# Mutations in a minibinder against a flavodoxin-like protein

The target is a flavodoxin-like fold domain-containing protein from Bacilli.

Target sequence: MKTLVIVAHPNLDKSRVNKTWLEEVKKYPEKITVHDLYASYPDWRIDVQREQELAMQHERIIFQFPFYWYSSPPLLKKWLDEVLTYGWGYTSKGGKLRGKELGLAISIGGSEMDYQPGGGDLYTIHELLSPFHATSNLIETDLLIPFTIFDTDDKSEGELVESSRLYAEYLLADKIPRFPSR

Starting binder sequence: MTPRARRRREGEAAIRRIERALARAKREGIPLSEEDENVLEWVIWVLRDGDLLEPETRERYRAILARLEA

A model of the two together, with the target as the first chain:
């Protein structure tokens, strides 16, 4: 199984979590391709054909990003808008990603307690990821259980290294739980 | 206690029940399809988050458990 990790972090070199995750993941280049979206497109001009070809070469696609303002950084949104085109990604003539696995690997500055009704963020992570659920359903991918880390500023280096090993284990797993098919 | 905290606490018993059923199925060779195992693992994730299960998913996991616990 080949896995594509599309990393969308505007300041990856300064990110403790996302950088540490990728340092571990890059040890497995035969199974995992790391694609740094911001580094690839500093002018934000996405090469749609290249992105479509890259996505089609992999059975598993993971969006890795920090959770900014209850969502992803904006260049990932631009990727979704421009790459998942009508007649390619969806509709009866689309479905080019049908049956592939789609997953999210998310670093979250806030605490797990804040993401609930009555907490500071009001909603669970599951609820806030519903646009990705809808996207996955439309393009007919199997949405995987997300990989998450909370309280990113409070994590020790040892905790980050442990999370990176768990992340690599997640990405390399032959089987990851997915949203049940209907 | 908030409704989510109550749901997380109530979900802990369901999670343990699901985990016991999965462990027993593996130990005793009880047949479990890949799809049914996936449903159970997804339910565990949702319950740990304190979220509500869709009614169809709730019915599915309960039916699987009834079979595994028979």
């Amino acid at each position: 199984m080949k896995t594509l990790v599309i990393v969308a972090h505007p300041n990856l070199d300064k990110s403790r979590v996302n950088k540490t995750w990728l340092e571990e993941v890059k040890k497995y280049p035969e199974k995992i391709t790391v694609h740094d979206l911001y580094a690839s497109y500093p002018d934000w001009r996405i090469d749609v054909q290249r992105e479509q070809e890259l996505a089609m070469q992999h059975e598993r696609i993971i969006f890795q990003f920090p959770f900014y303002w209850y969502s992803s950084p904006p260049l990932l949104k631009k990727w979704l808008d421009e790459v998942l085109t009508y007649g390619w990604g969806y509709t009866s003539k689309g479905g080019k990603l049908r049956g592939k696995e789609l997953g999210l690997a998310i670093s979250i500055g806030g605490s797990e307690m804040d993401y609930q009704p009555g907490g500071g963020d009001l909603y669970t992570i599951h609820e806030l990821l519903s646009p990705f659920h809808a996207t996955s359903n439309l393009i007919e991918t199997d949405l995987l259980i997300p990989f998450t880390i909370f309280d990113t500023d409070d994590k020790s280096e040892g905790e980050l290294v442990e999370s990176s090993r768990l992340y690599a284990e997640y990405l390399l797993a032959d089987k990851i739980p997915r949203f049940p098919s209907r | 206690m908030t409704p989510r905290a109550r749901r997380r606490r109530e979900g802990e018993a369901a999670i343990r029940r699901i985990e016991r059923a999965l462990a027993r199925a593996k130990r005793e060779g009880i047949p479990l399809s890949e799809e049914d195992e996936n449903v159970l693992e997804w339910v565990i994730w949702v319950l740990r988050d304190g979220d509500l299960l869709e009614p169809e998913t709730r019915e599915r996991y309960r039916a699987i458990l009834a079979r595994l616990e028979a």

All structures and mutational effects described here are computed predictions rather than measurements.

## Trial 1: R4Q/R8F

R4Q/R8F replaces two arginines in binder helix 1. Neither has assignable contacts, because the starting design, which serves as the template, is not reliably docked. The variant is predicted to be a weaker binder than the template. Its placement is also uncertain, so contacts offer no explanation.

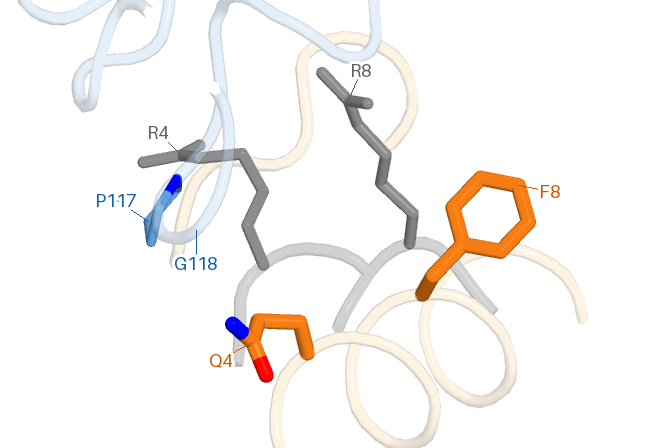
R4Q/R8F near target Pro117 and Gly118, with the old binder overlaid on the new pose (old side chains gray, new ones orange, target residues blue). Each close-up shows one of several predicted models, with close polar atoms joined by dashes; the description keeps to bonds found in a majority of the models.

## Trial 2: E54T

E54T removes a negative charge from a binder loop, where Glu54 has no established partner. Carrying E54T, the binder is predicted to bind more weakly than the template. It still lacks a dependable pose, and the cause is unclear.

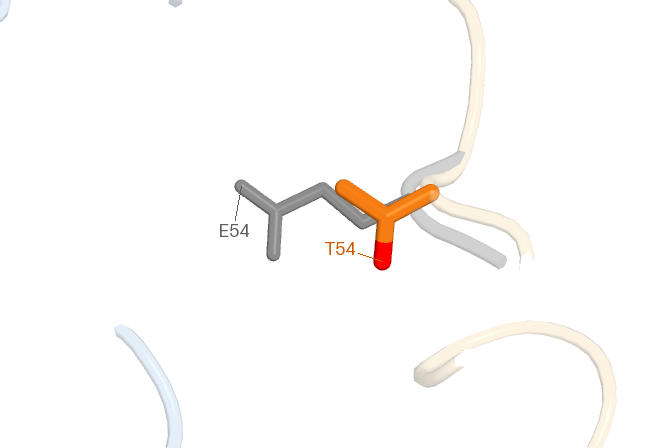
E54T, with the old binder overlaid on the new pose and no target residue near enough to draw.

## Trial 3: V46L/D51F

V46L/D51F changes Val46 in binder helix 2 and Asp51 in the following loop, neither with defined contacts. The variant is expected to be far better able to bind the target, and it becomes the template. A well-defined pose emerges, with Leu46 against target His126 and Phe51 against His126 and Glu127. The larger nonpolar side chains plausibly cover this patch better, and losing Asp51 may relieve repulsion from Glu127, although the two contributions are not separated.

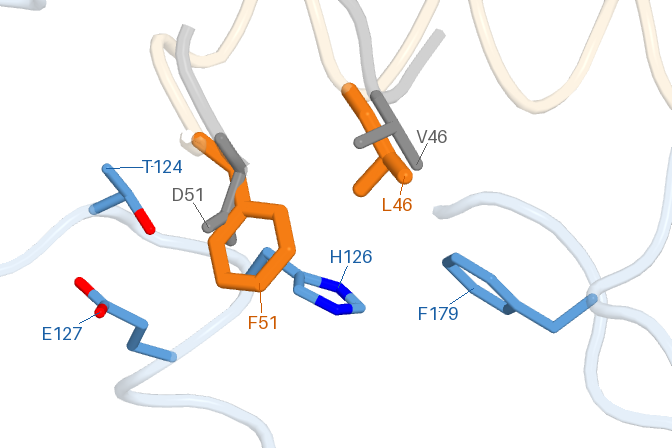
V46L/D51F with target Thr124, His126, Glu127 and Phe179.

## Trial 4: R7K/E34L

R7K/E34L alters binder Arg7, which grazes target Pro117, and Glu34 in helix 2, which forms a salt bridge with target Lys175. Here the pair sharply lowers predicted binding. The binder docks differently, with Leu34 against target Arg165, Leu166 and Glu169, and Lys7 without a consistent partner. Trading a charge pair for an exposed leucine may encourage this shift, but neither mutation is tested alone.

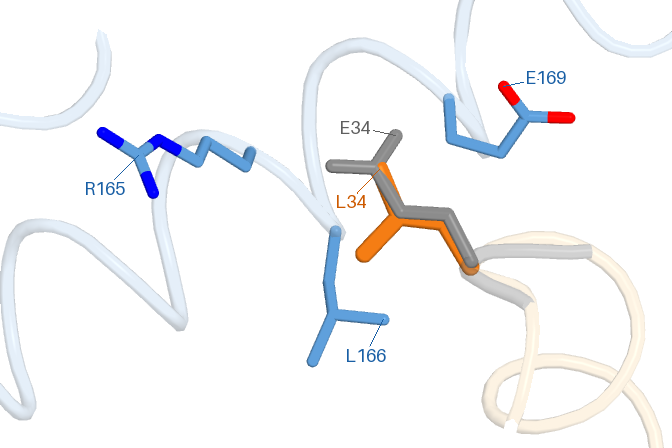
E34L with target Arg165, Leu166 and Glu169, the old binder overlaid on the new pose.

## Trial 5: L46I/F51L

L46I/F51L changes two binder residues that rest on target His126, with Phe51 also reaching Glu127. The model suggests that predicted affinity ends up much lower than before. The variant has no reliable pose. Both replacements are hydrophobic, so side-chain shape probably matters at one or both positions.

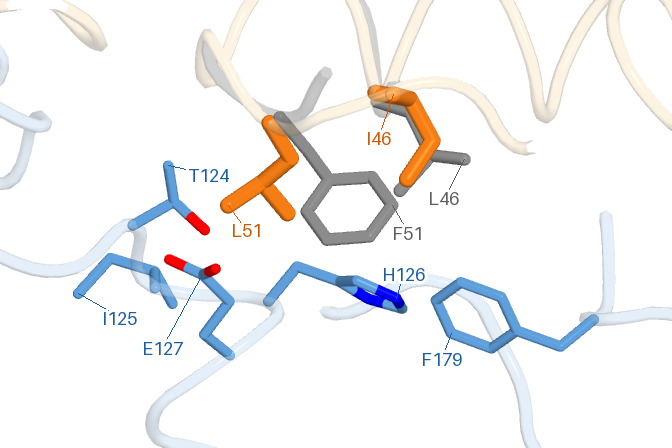
L46I/F51L overlaid on the earlier design's pose, with target Thr124, Ile125, His126, Glu127 and Phe179.

## Trial 6: E41Y

E41Y puts an aromatic ring in binder helix 2, where Glu41 lies against target Pro177. This variant is predicted to be a much weaker binder than the template. Docking becomes uncertain. Tyrosine often stacks well on proline, and the contacts do not explain the loss in this sequence context.

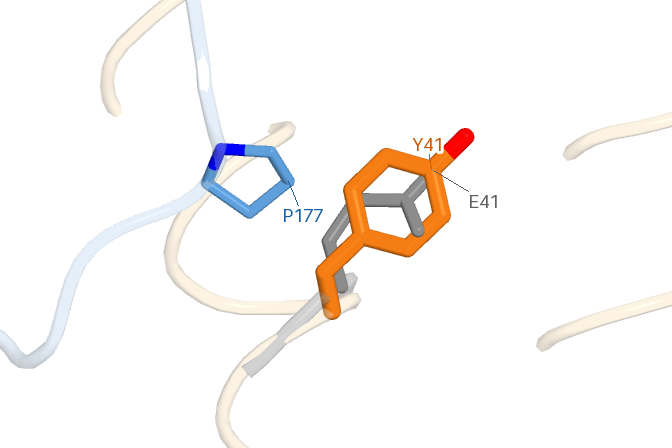
E41Y beside target Pro177.

## Trial 7: R8H/F51L

R8H/F51L replaces binder Arg8, which leans on target Met113, and Phe51, which covers His126 and Glu127. Carrying both, the binder is expected to bind far more weakly than the template. No clear pose remains. F51L is shared with trial 5, which casts suspicion on it and leaves the effect of R8H unknown.

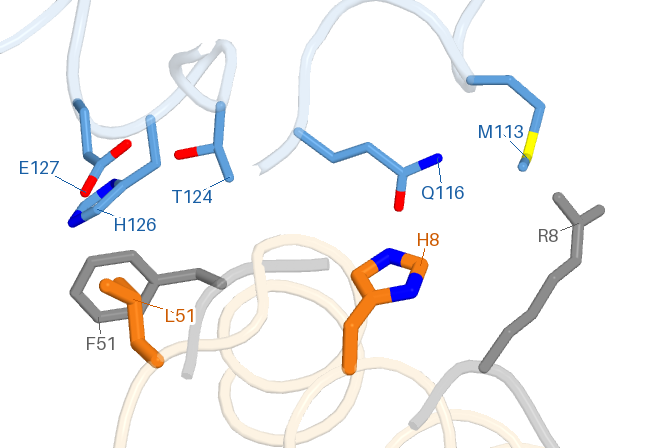
R8H/F51L with target Met113, Gln116, Thr124, His126 and Glu127.

## Trial 8: R4Y/R8F

R4Y/R8F makes two helix 1 positions aromatic. Binder Arg4 and Arg8 both touch target Met113, and Arg4 also contacts Gly118 and hydrogen-bonds to its backbone. The variant is predicted to be about as able to bind as the template, which is retained. Tyr4 lies on target Pro117 and Gly118, Phe8 only brushes Met113, and binder Asp49 stops packing against target Ile125. Ring packing may roughly offset the lost contacts.

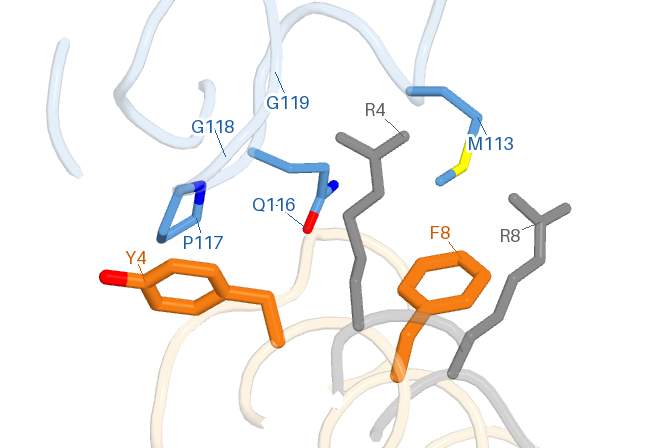
R4Y/R8F with target Met113, Gln116, Pro117, Gly118 and Gly119.

## Trial 9: F51L

F51L alone exchanges the binder's ring over target His126 and Glu127 for a branched aliphatic group. Here the mutation greatly lowers predicted binding. The pose is no longer well defined, so F51L could by itself account for trials 5 and 7. A flat phenyl ring probably fits against the histidine better than an aliphatic side chain does.

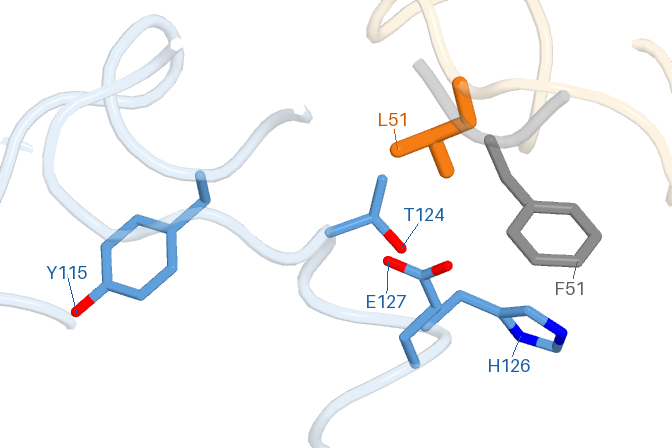
F51L with target Tyr115, Thr124, His126 and Glu127.

## Trial 10: G50N

G50N adds a side chain in the binder loop, where Gly50 makes only glancing contact with target Thr124. The model suggests that this leaves affinity far lower than before. Asn50 does gain a hydrogen bond to target Gln116. Glycine may permit a tight turn or close approach, between Asp49 and Phe51, that is worth more than this bond.

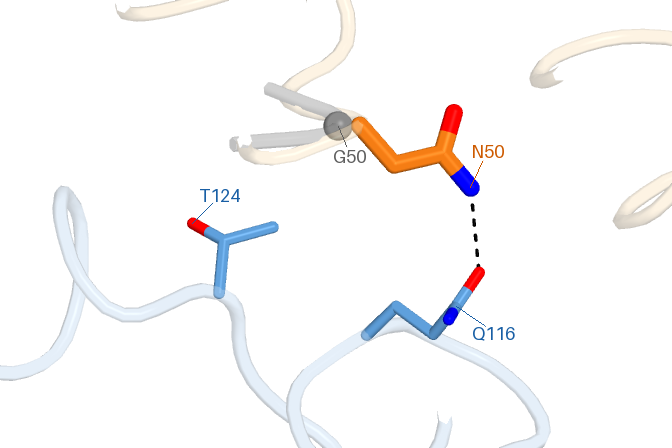
G50N with target Gln116 and Thr124.

## Trial 11: D49N

D49N neutralizes Asp49 at the end of binder helix 2. This residue hydrogen-bonds to target Thr124 and the backbone of Ile125 and His126, and packs against Ile125. The variant is predicted to be a far weaker binder than the template. It cannot be placed with confidence. A carboxylate can accept several bonds from backbone NH groups, and replacing one oxygen with a donor probably breaks that network.

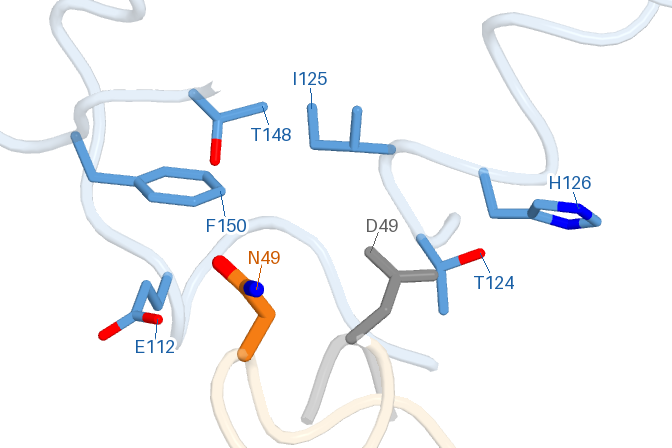
D49N with target Glu112, Thr124, Ile125, His126, Thr148 and Phe150.

## Trial 12: W42E

W42E introduces a charge in binder helix 2, where Trp42 nestles against target Ile145, Phe179 and Pro180. Carrying W42E, the binder is computed to be much weaker than the template. No dependable pose survives. Glutamate likely covers too little of this nonpolar surface and is costly to bury there.

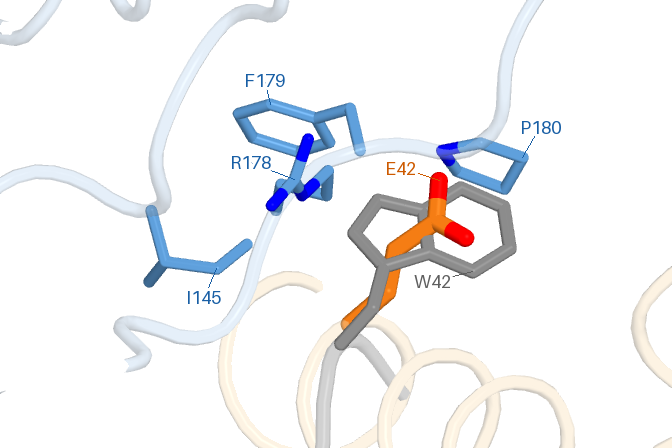
W42E with target Ile145, Arg178, Phe179 and Pro180.

## Trial 13: R4H

R4H shortens binder Arg4, which contacts target Met113 and Gly118 and hydrogen-bonds to the Gly118 backbone. The variant is expected to be better able to bind the target, and it becomes the template. His4 sits on target Pro117 and Gly118 and hydrogen-bonds to the Pro117 backbone. Binder Glu34, Asn38 and Val39 gain packing against target Lys175, Pro177 and Pro180, respectively, while Asp49 loses its packing against Ile125. Histidine may suit this loop by combining ring packing, as seen with Tyr4, with a backbone hydrogen bond.

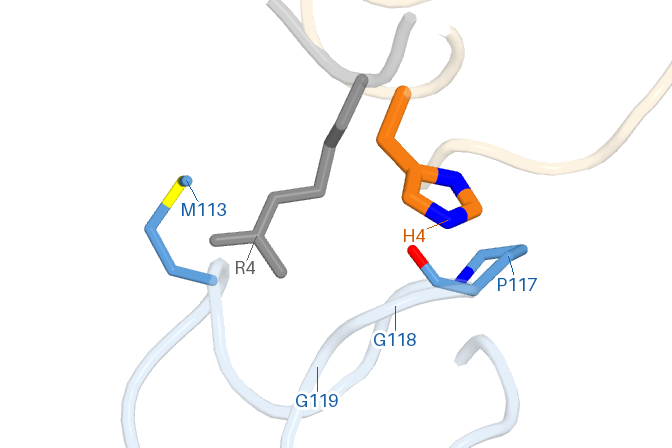
R4H with target Met113, Pro117, Gly118 and Gly119.

## Trial 14: R7H/E41D/F51V

R7H/E41D/F51V changes binder Arg7, now without a consistent partner, Glu41 on target Pro177, and Phe51 on His126 and Glu127. Here the combination lowers predicted binding. His7 finds no lasting contact, Asp41 stays on Pro177, and Val51 touches Thr124 and His126 but misses Glu127. Binder Trp45 and Leu46 gain target Phe179 and Asp49 regains Ile125, while the packing gained in trial 13 disappears. Losing the Phe51 ring is a plausible cause, though it is not isolated.

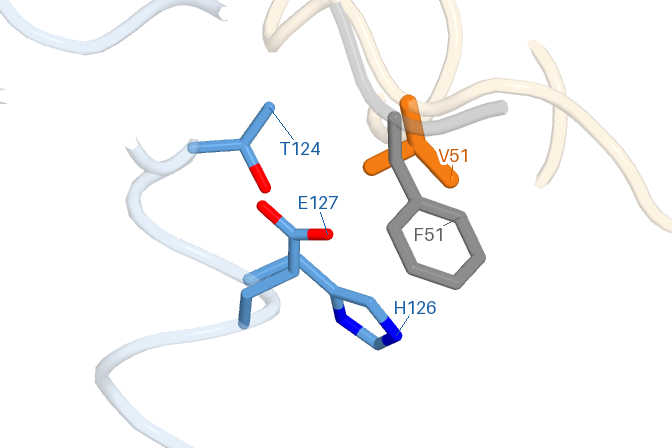
F51V with target Thr124, His126 and Glu127.

## Trial 15: W42H

W42H puts a smaller ring at binder position 42. In this template, Trp42 contacts target Leu143 through Pro146 and Pro177 through Pro180, and hydrogen-bonds to the backbone of Pro177 and Arg178. The model suggests that affinity falls far below its previous level. The binder loses its defined pose. Like glutamate, histidine is probably too small and polar to bridge the two target segments.

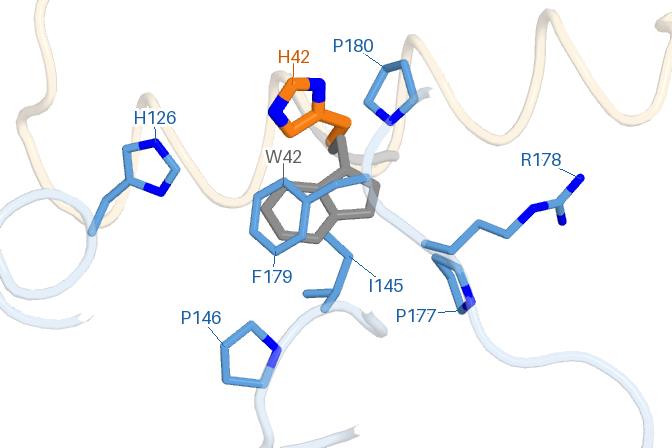
W42H with target His126, Ile145, Pro146, Pro177, Arg178, Phe179 and Pro180.

## Trial 16: G11A/E41Y/R48N

G11A/E41Y/R48N changes binder Gly11 in helix 1, which has no regular target contact, and two helix 2 residues: Glu41 on target Pro177, and Arg48, which skims Gln116. The variant is predicted to be a stronger binder than the template and replaces it. Each position keeps much the same contacts, and binder Glu34 loses its packing against target Lys175, so contacts do not explain the gain. Alanine may stabilize helix 1, but no single mutation can be credited. Since E41Y alone fared much worse in trial 6, its effect may depend on the rest of the sequence.

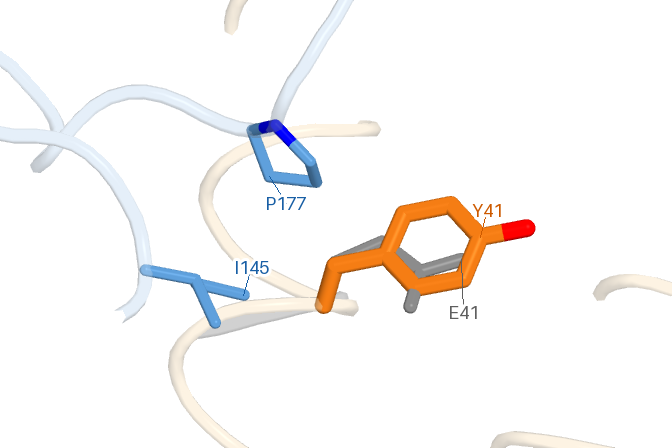
E41Y with target Ile145 and Pro177.

## The resulting design

The best design, from trial 16, carries R4H/G11A/E41Y/V46L/R48N/D51F. It has a confidently modelled interface and is predicted to bind far better than the starting design.

Final binder sequence: MTPHARRRREAEAAIRRIERALARAKREGIPLSEEDENVLYWVIWLLNDGFLLEPETRERYRAILARLEA

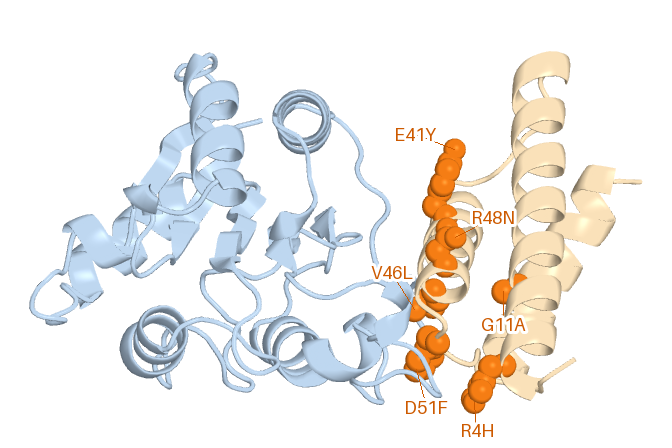
The whole final complex, with the target pale blue, the binder pale orange and side chains that differ from the start as orange spheres.

## What the target wants from a binder

The predictions favor an interface built on binder helix 2 and the following loop. Position 42 calls for tryptophan, spanning the target segments around Ile145 and Phe179. Position 49 calls for aspartate, bonded to target Thr124 and the backbone of Ile125 and His126. Glycine is preferred at 50, and phenylalanine at 51 over target His126 and Glu127. Trp45 and Leu46 add nonpolar packing on His126, although neither is tested alone.

At the edge, the predictions favor histidine at binder position 4, against target Pro117 and Gly118. Binder Glu35, Asn38, Val39, Tyr41 and Arg60 line the target stretch from Pro177 to Ser181, but their individual value is less certain.

The changes to avoid, by these predictions, are a smaller polar residue at 42, an amide at 49 or 50, and an aliphatic replacement at 51, particularly leucine. Tyrosine at 41 is favored only together with the other mutations of the final design.